An arginine on a helix of the target, a nuclear transport factor 2 family protein from an unclassified Rhodococcus, lies between two acidic side chains of the starting antibody Fv. It belongs to a basic stretch that faces VL, while a more acidic patch faces VH. All structures and binding effects described here are computed, not measured.

Target sequence: MNNPRAHAASRATARETVERYYELIDNGEVEAIDTFVVEHFSADSFVHRPESLRGGGRLDGLERVRRFSTSAAKHSGGPGAMRIGTVLVDPCADGWNILVELHFRIGDNWSRAMEWWTFHDGKATGIQAFYWDTAAMLAPASANVETV

Starting design: VH: EVQLQQSGPELVQPGASVKISCKTSGYTRKNSFRHWVKQSHGKSLEWIGGIDPKTGKTSYKQSFKDKATLTVDKSSSTAYMELNSLTSEDSAVYYCATTLFEYWGQGTLVTVSA VL: DILLTQSPAILSVSPGERVSFSCRASQSIDESLHWFQQRINGSPRLLIEYADELESGIPSRFSGSGSGTDFTLTINSVESEDIADYYCQQRSPFLRTFGSGTKLEIK

Folding the sequences together gives this model.
């Protein structure tokens, strides 16, 4: 049954988990984000990105969420390349929906997304990504080898 | 580019301790974590543990928890591994490696000789 | 703990031949299987991450495949510089495990 203090703490904890996740990516914290995902995501959690993108589709299970998260941190553009805007927190039956306005850099340009997080029993259960401009993200793989 | 330079070979007596260093140049935020790996004579690789040089947080394989101690010196970008109570079974080459094992030190031979 | 079994222990081939290295995990690890090369007197070198992602600077004659429990590293046409030991690795949340290795020899 809902205890107002436990409910408020649960809401704050879920929001803090989301904010910390993006902070770890922005700071390029590859090892820390891997541990963070194990601690804060459910075993059957998922990441779902548009199927049209490279590596897109639904990535099911903690192992694939770990792989996605460490890759995101590894390829981060450095501190300040990813910024959180509006965060909306909405309750559901036994957890939370959190919608995050995300701004991130692709090369010299800024892009944005809405990312929908779900929480259940104090753990993140999923992230779904909705990009403003998917066409901008379909750059050729050779163009994305900019690490040279 | 990231480079890891390890301290030189050690010849030590049973029961002694040894401290191995791993100095990093070309460090980035993404390659900062330091893993330690043991390779016994002609054998496979065995992960010992790792340390985050920013926070000093360590992680150990259970079998090495009482054998190895990992530390860092942030000012010199150097990670250390101390092995205590040495026996002949600790004779090995010891490597340090970065976060995703993408860069490795040259290895440090430790020989425990009675 | 997850055990990685590599077979065979030794592969002996002629230059230009295609060779394959096997790694089997004791339980499913999805695609989280990574391959390393170690030349005599050298340090390990990362070849492949996540079963099939070739590291930058690794020759294209190397490739990887597999998912779940069965994984394969392939050298399309063996060259003399490929003489080495080859190890697979898995990365569970708080433990990294290496396979026993396969030695590649050139006839």
């Amino acid at each position: 049954m809902n205890n107002p203090r436990a409910h408020a703490a649960s809401r704050a904890t879920a929001r803090e988990t989301v904010e910390r996740y993006y902070e770890l990516i922005d700071n390029g914290e590859v090892e820390a984000i891997d541990t963070f995902v194990v601690e804060h995501f459910s075993a059957d959690s998922f990441v779902h990105r548009p199927e049209s993108l490279r590596g897109g589709g639904r990535l099911d299970g903690l192992e694939r969420v770990r792989r996605f998260s460490t890759s995101a941190a590894k390829h981060s553009g450095g501190p300040g390349a990813m910024r959180i805007g509006t965060v909306l927190v909405d309750p559901c039956a036994d957890g939370w929906n959190i919608l995050v306005e995300l701004h991130f850099r692709i090369g010299d340009n800024w892009s944005r997304a809405m990312e929908w997080w779900t929480f259940h029993d104090g753990k993140a259960t999923g992230i779904q990504a909705f990009y403003w401009d998917t066409a901008a993200m379909l750059a050729p793989a050779s163009a994305n080898v900019e690490t040279v | 580019e990231v480079q890891l330079q390890q301290s030189g070979p050690e010849l030590v007596q049973p029961g002694a301790s040894v401290k191995i260093s791993c100095k990093t140049s070309g460090y980035t935020r993404k390659n900062s974590f330091r893993h330690w790996v043991k390779q016994s004579h002609g054998k496979s690789l065995e992960w010992i543990g790792g340390i985050d040089p920013k926070t000093g947080k360590t992680s150990y394989k259970q079998s090495f928890k009482d054998k190895a101690t990992l530390t860092v010196d942030k000012s010199s970008s150097t990670a250390y591994m101390e092995l205590n109570s040495l026996t002949s079974e600790d004779s090995a080459v010891y490597y340090c490696a970065t976060t995703l094992f993408e860069y490795w030190g040259q290895g440090t031979l430790v020989t425990v000789s009675a | 703990d997850i055990l990685l079994t590599q077979s065979p222990a030794i592969l002996s081939v002629s230059p230009g031949e295609r060779v394959s290295f096997s790694c089997r995990a004791s339980q499913s690890i999805d695609e989280s299987l990574h391959w390393f090369q170690q030349r005599i007197n050298g340090s390990p070198r990362l070849l492949i991450e996540y079963a099939d992602e070739l590291e930058s600077g690794i020759p294209s004659r190397f490739s990887g495949s597999g998912s779940g429990t069965d994984f394969t590293l392939t050298i399309n046409s063996v060259e003399s510089e490929d003489i080495a030991d080859y190890y697979c690795q898995q990365r569970s949340p708080f433990l990294r495990t290496f396979g026993s290795g396969t030695k590649l020899e050139i006839k």

Numbering is sequential along each chain. Binder residues are marked VH or VL, and unmarked residues belong to the target.

## VL Y50S + R91Y

Relative to the starting design, this variant sharply reduces predicted binding. VL Tyr50 in CDR-L2 originally rests against Arg67, and the backbone of VL Arg91 in CDR-L3 hydrogen-bonds to Arg66. The variant cannot be placed reliably. Serine plausibly leaves Arg67 without its aromatic partner, although either substitution could be responsible.

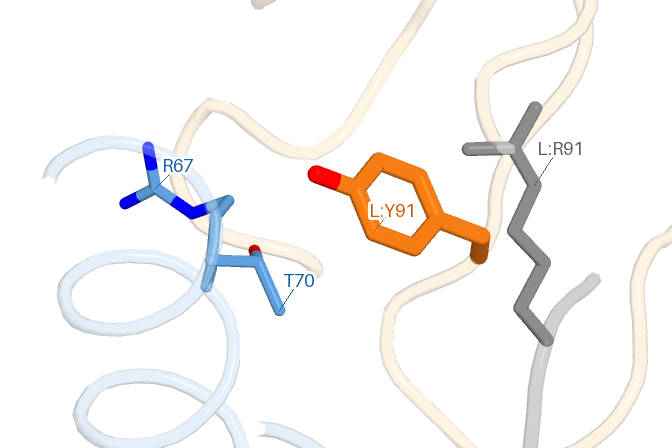
VL R91Y is shown near Arg67 and Thr70, with the old side chain gray, the new one orange and target residues blue. The close-ups each come from a single predicted structure, whose polar contacts are dashed; some don't hold up in repeat predictions, and the text doesn't count them.

## VH T99N + VL D30E

Calculations indicate that this pair strongly disfavors complex formation. VH Thr99 in CDR-H3 contacts Val30 and Glu31, and VL Asp30 in CDR-L1 lies against Glu63. No dependable complex emerges. Lengthening an acid beside another acid may be costly, as may losing threonine's methyl group beside a valine.

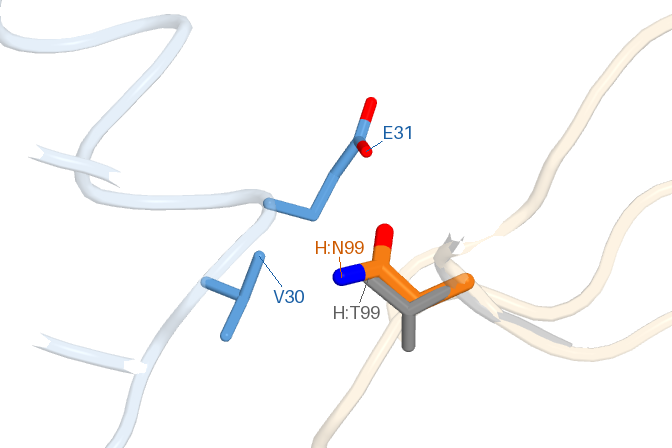
VH T99N is overlaid on the earlier pose with Val30 and Glu31.

## VL S32Y + S92Y

Against the working design, the computed outcome is negative for binding. VL Ser32 hydrogen-bonds to Glu63, while VL Ser92 only grazes Arg66. The variant's placement is uncertain, and two bulky rings may crowd this helix.

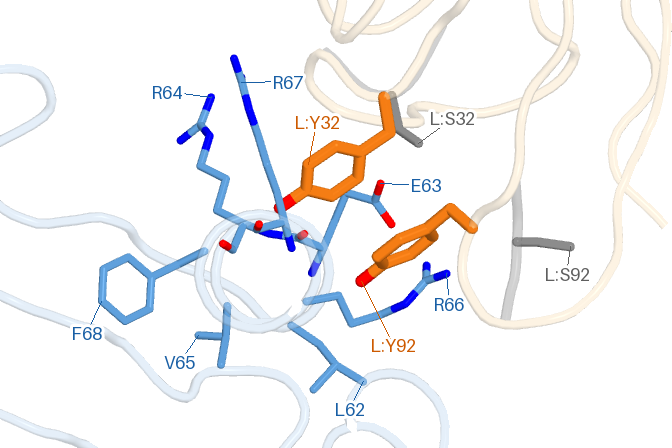
VL S32Y + S92Y is overlaid on the earlier pose with Leu62 through Phe68.

## VH E102D + VL S32N

This variant is predicted to underperform the working design, and its binding geometry is unresolved. VH Glu102 in CDR-H3 has no persistent contact to lose. Suspicion therefore falls on VL Asn32, which may fit Glu63 less well than serine's compact hydroxyl.

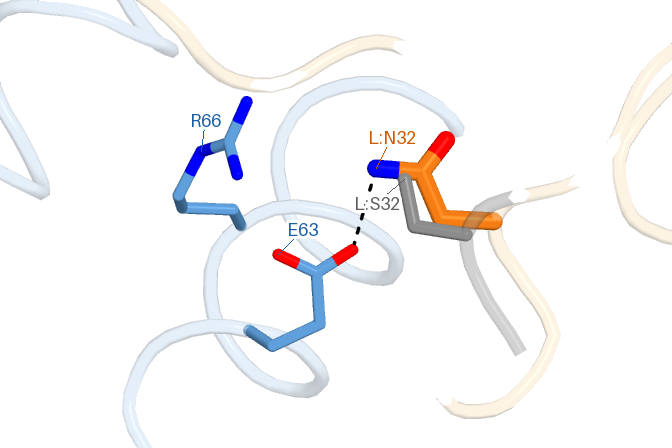
VL S32N is shown with Glu63 and Arg66.

## VL E53N + F94L

These substitutions greatly reduce modelled binding. Asparagine removes the charge that VL Glu53 pairs with Arg67, and leucine replaces the VL Phe94 ring that covers Thr35 and Val38. Without a reliable complex, the electrostatic and packing effects cannot be separated.

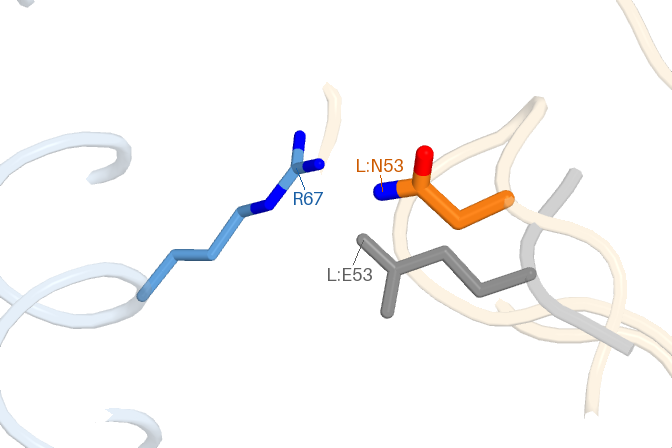
VL E53N is shown with Arg67.

## VH R29N + VL E49D

Calculations find this pair roughly neutral toward complex formation. VH Asn29 in CDR-H1 keeps arginine's hydrogen bond to the Asn27 backbone but loses its packing on Asn27 and Pro79. In the framework, the shorter VL Asp49 loses the salt bridge to Lys74. These contacts appear dispensable, and the working design is unchanged.

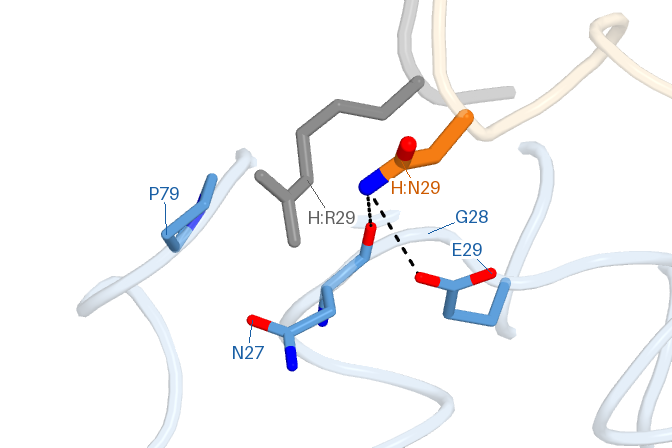
VH R29N is shown with Asn27, Gly28, Glu29 and Pro79.

## VH R29F + T99H

The computed outcome is positive for binding, and this variant becomes the working design. VH Phe29 gives up the contacts with Asn27 and Pro79. Where threonine touched Val30 and Glu31, VH His99 packs against Glu31 and Asp34, hydrogen-bonding to Asp34 and forming a backbone hydrogen bond with Glu31. An imidazole suits this acidic patch because it offers both a hydrogen-bond donor and a flat surface.

The pose also shifts. VH Lys30 leaves Gly28 and Lys74, while VH Tyr27 and VH Ser32 gain hydrogen bonds to Glu31, and VH Asn31 gains one to Glu29. Either substitution may drive the rearrangement.

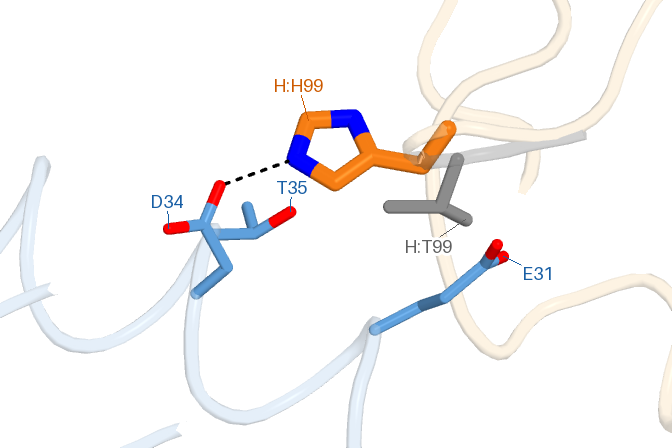
VH T99H is shown with Glu31, Asp34 and Thr35, with the old binder overlaid on the new pose.

## VL E31D + R91V

This pair is predicted to fall far short of the new working design. Beforehand, VL Glu31 forms a salt bridge with Arg64, and the VL Arg91 backbone bonds to Arg66. No trustworthy pose results. The shorter acid may miss Arg64, or the branched valine may distort CDR-L3.

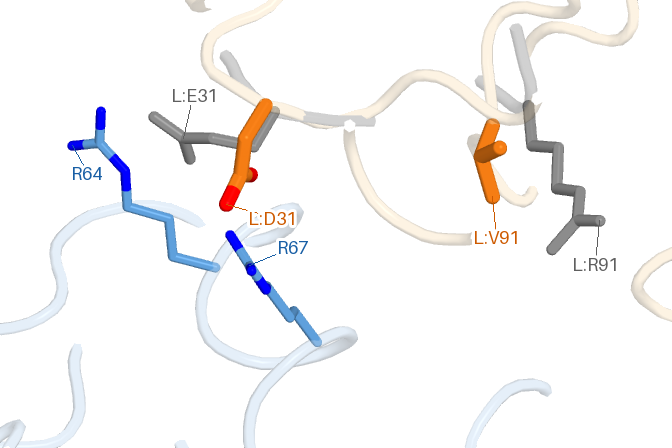
VL E31D + R91V is overlaid on the earlier pose with Arg64 and Arg67.

## VL S32K + D52A

This variant sharply lowers predicted binding and leaves the complex ill-defined. Lysine replaces the VL Ser32 hydroxyl that bonds to Glu63, and alanine removes the salt bridge that VL Asp52 now makes with Arg67. Both add net positive charge opposite an arginine-rich helix, a plausible source of repulsion.

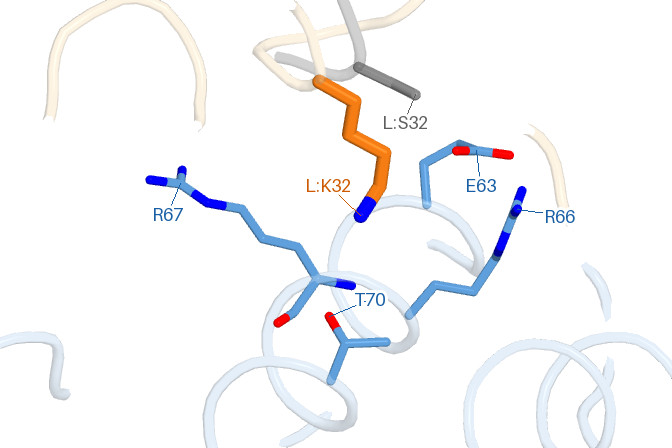
VL S32K is shown with Glu63, Arg66, Arg67 and Thr70.

## VL E31D + P93E

Calculations indicate that this combination strongly disfavors the complex, and they yield no settled pose. It shortens the VL acid paired with Arg64 and replaces VL Pro93, which rests on Val38. Glutamate offers neither proline's rigidity nor its nonpolar surface, which may explain the loss.

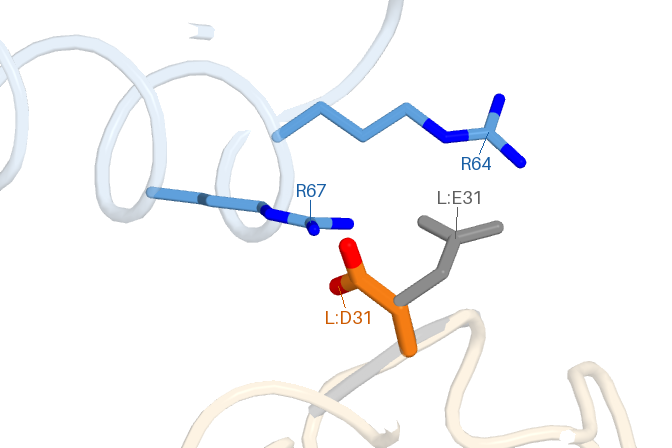
VL E31D is overlaid on the earlier pose with Arg64 and Arg67.

## VL P93K + F94I

The computed outcome is strongly negative for binding, with no reliable placement. VL Pro93 and VL Phe94 both contact Val38 in the working design. Lysine brings a flexible cation toward Arg66, and isoleucine lacks the broad aromatic face, so the CDR-L3 tip probably fits less well.

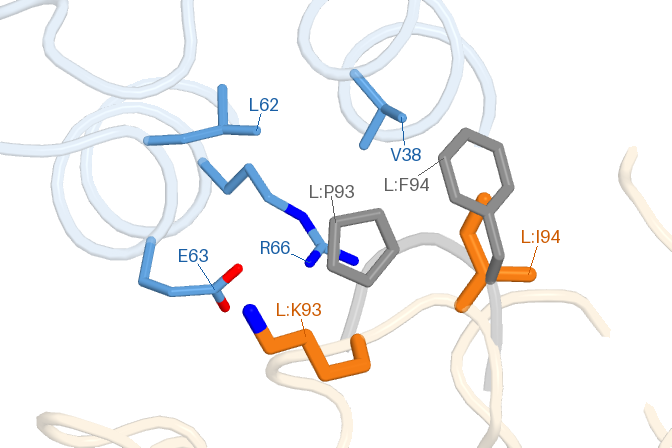
VL P93K + F94I is overlaid on the earlier pose with Val38, Leu62, Glu63 and Arg66.

## VH F33Y + F101L

This variant is predicted to outperform the working design and replaces it. VH Tyr33 packs on Thr35 as phenylalanine does, while VH Leu101 loses a marginal contact with Glu31. Elsewhere, VL Ser92 gains a hydrogen bond to Glu63 and the VL Pro93 backbone gains one to Arg66, but VH loses hydrogen bonds to Glu29 and Glu31. The substituted residues' own contacts do not explain the gain.

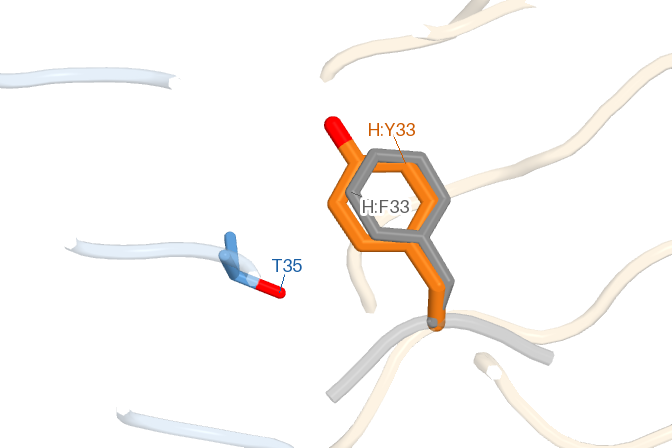
VH F33Y is shown with Thr35.

## VL E31D + R96Y

This pair improves modelled binding and is carried forward. VL Asp31 exchanges glutamate's salt bridge with Arg64 for packing and a salt bridge with Arg67. VL Arg96, initially paired with Glu31, by now sits near Arg66. Tyrosine makes no lasting contact there but probably relieves the repulsion.

VL Tyr50 gains a backbone hydrogen bond with Arg67, and VL Pro93 and VL Phe94 regain packing on Val38 and Thr35, respectively, while VL Ser92 releases Glu63. Since VL E31D is tolerated here, its earlier setbacks may reflect the accompanying substitutions or the different background.

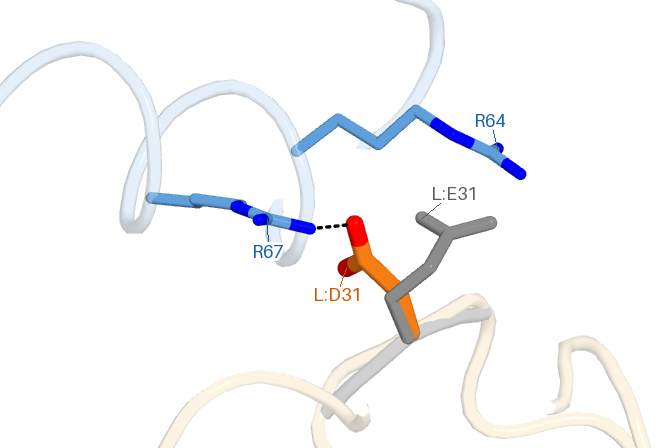
VL E31D is shown with Arg64 and Arg67.

## VH L100G + VL E53D

Calculations indicate that this pair strongly disfavors complex formation, leaving the pose undetermined. Glycine removes the VH Leu100 side chain that packs on Glu31 and Asp34, and may loosen CDR-H3. Aspartate shortens VL Glu53, which lies along Arg67 and pairs with its charge.

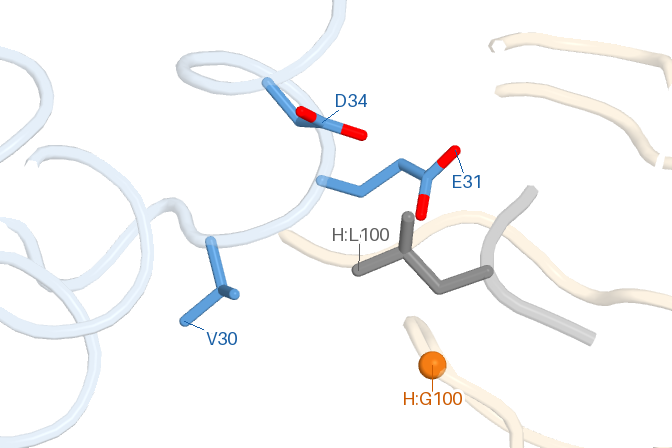
VH L100G is shown with Val30, Glu31 and Asp34.

## VH E102A + VL E53D

The computed outcome is essentially flat for binding, so the working design stands. VH Ala102 brushes Glu31, where glutamate has no steady contact. VL Asp53 loses the salt bridge and only skims Arg67, perhaps tolerably because other VL acids remain nearby. This points to VH L100G as the main liability in the preceding variant.

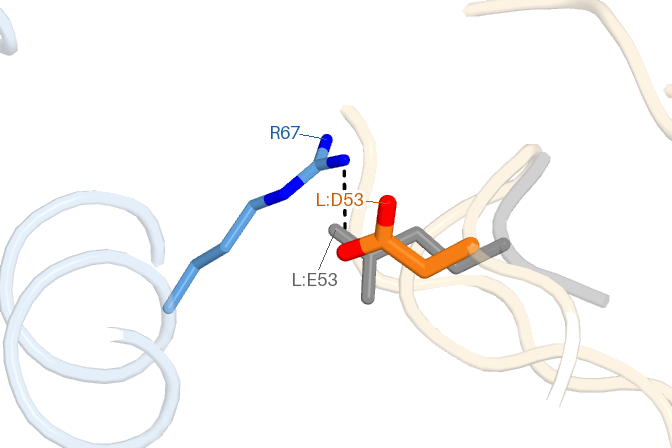
VL E53D is shown with Arg67.

## What the predictions favor

The best design carries VH R29F + F33Y + T99H + F101L and VL E31D + R96Y. Its interface is modelled with confidence, and its predicted binding far exceeds that of the start.

Final design: VH: EVQLQQSGPELVQPGASVKISCKTSGYTFKNSYRHWVKQSHGKSLEWIGGIDPKTGKTSYKQSFKDKATLTVDKSSSTAYMELNSLTSEDSAVYYCATHLLEYWGQGTLVTVSA VL: DILLTQSPAILSVSPGERVSFSCRASQSIDDSLHWFQQRINGSPRLLIEYADELESGIPSRFSGSGSGTDFTLTINSVESEDIADYYCQQRSPFLYTFGSGTKLEIK

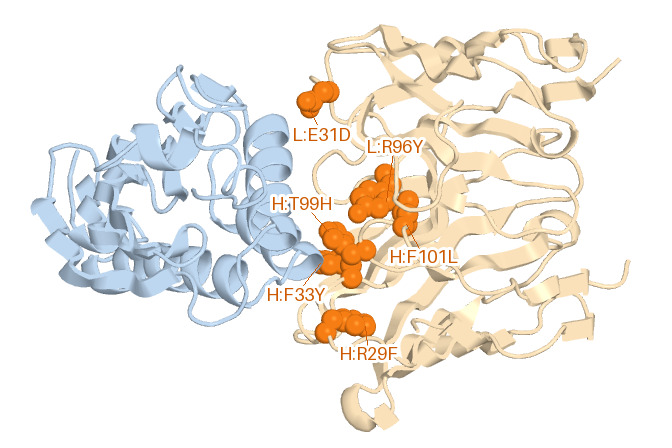
The final complex is shown with the target pale blue, the binder pale orange and side chains that differ from the start as orange spheres.

On the basic helix, the predictions favor acids and an aromatic ring. VL Asp31, VL Asp52, VL Glu53 and VL Tyr50 surround Arg67, and VL Asp30 pairs with Arg64. The small hydroxyl of VL Ser32 serves Glu63, and the VL Arg91 backbone engages Arg66.

The acidic patch favors hydrogen-bond donors backed by packing, with VH Ser32 at Glu31 and VH His99 and VH Leu100 against Glu31 and Asp34. Thr35 and Val38 favor the rings of VH Tyr33, VL Pro93 and VL Phe94.

The models argue against positive charge facing the arginines, larger residues at VL position 32, replacing VL Arg91, VL Pro93 or VL Phe94, and glycine at VH position 100. Because every variant pairs two substitutions, these preferences remain inferences.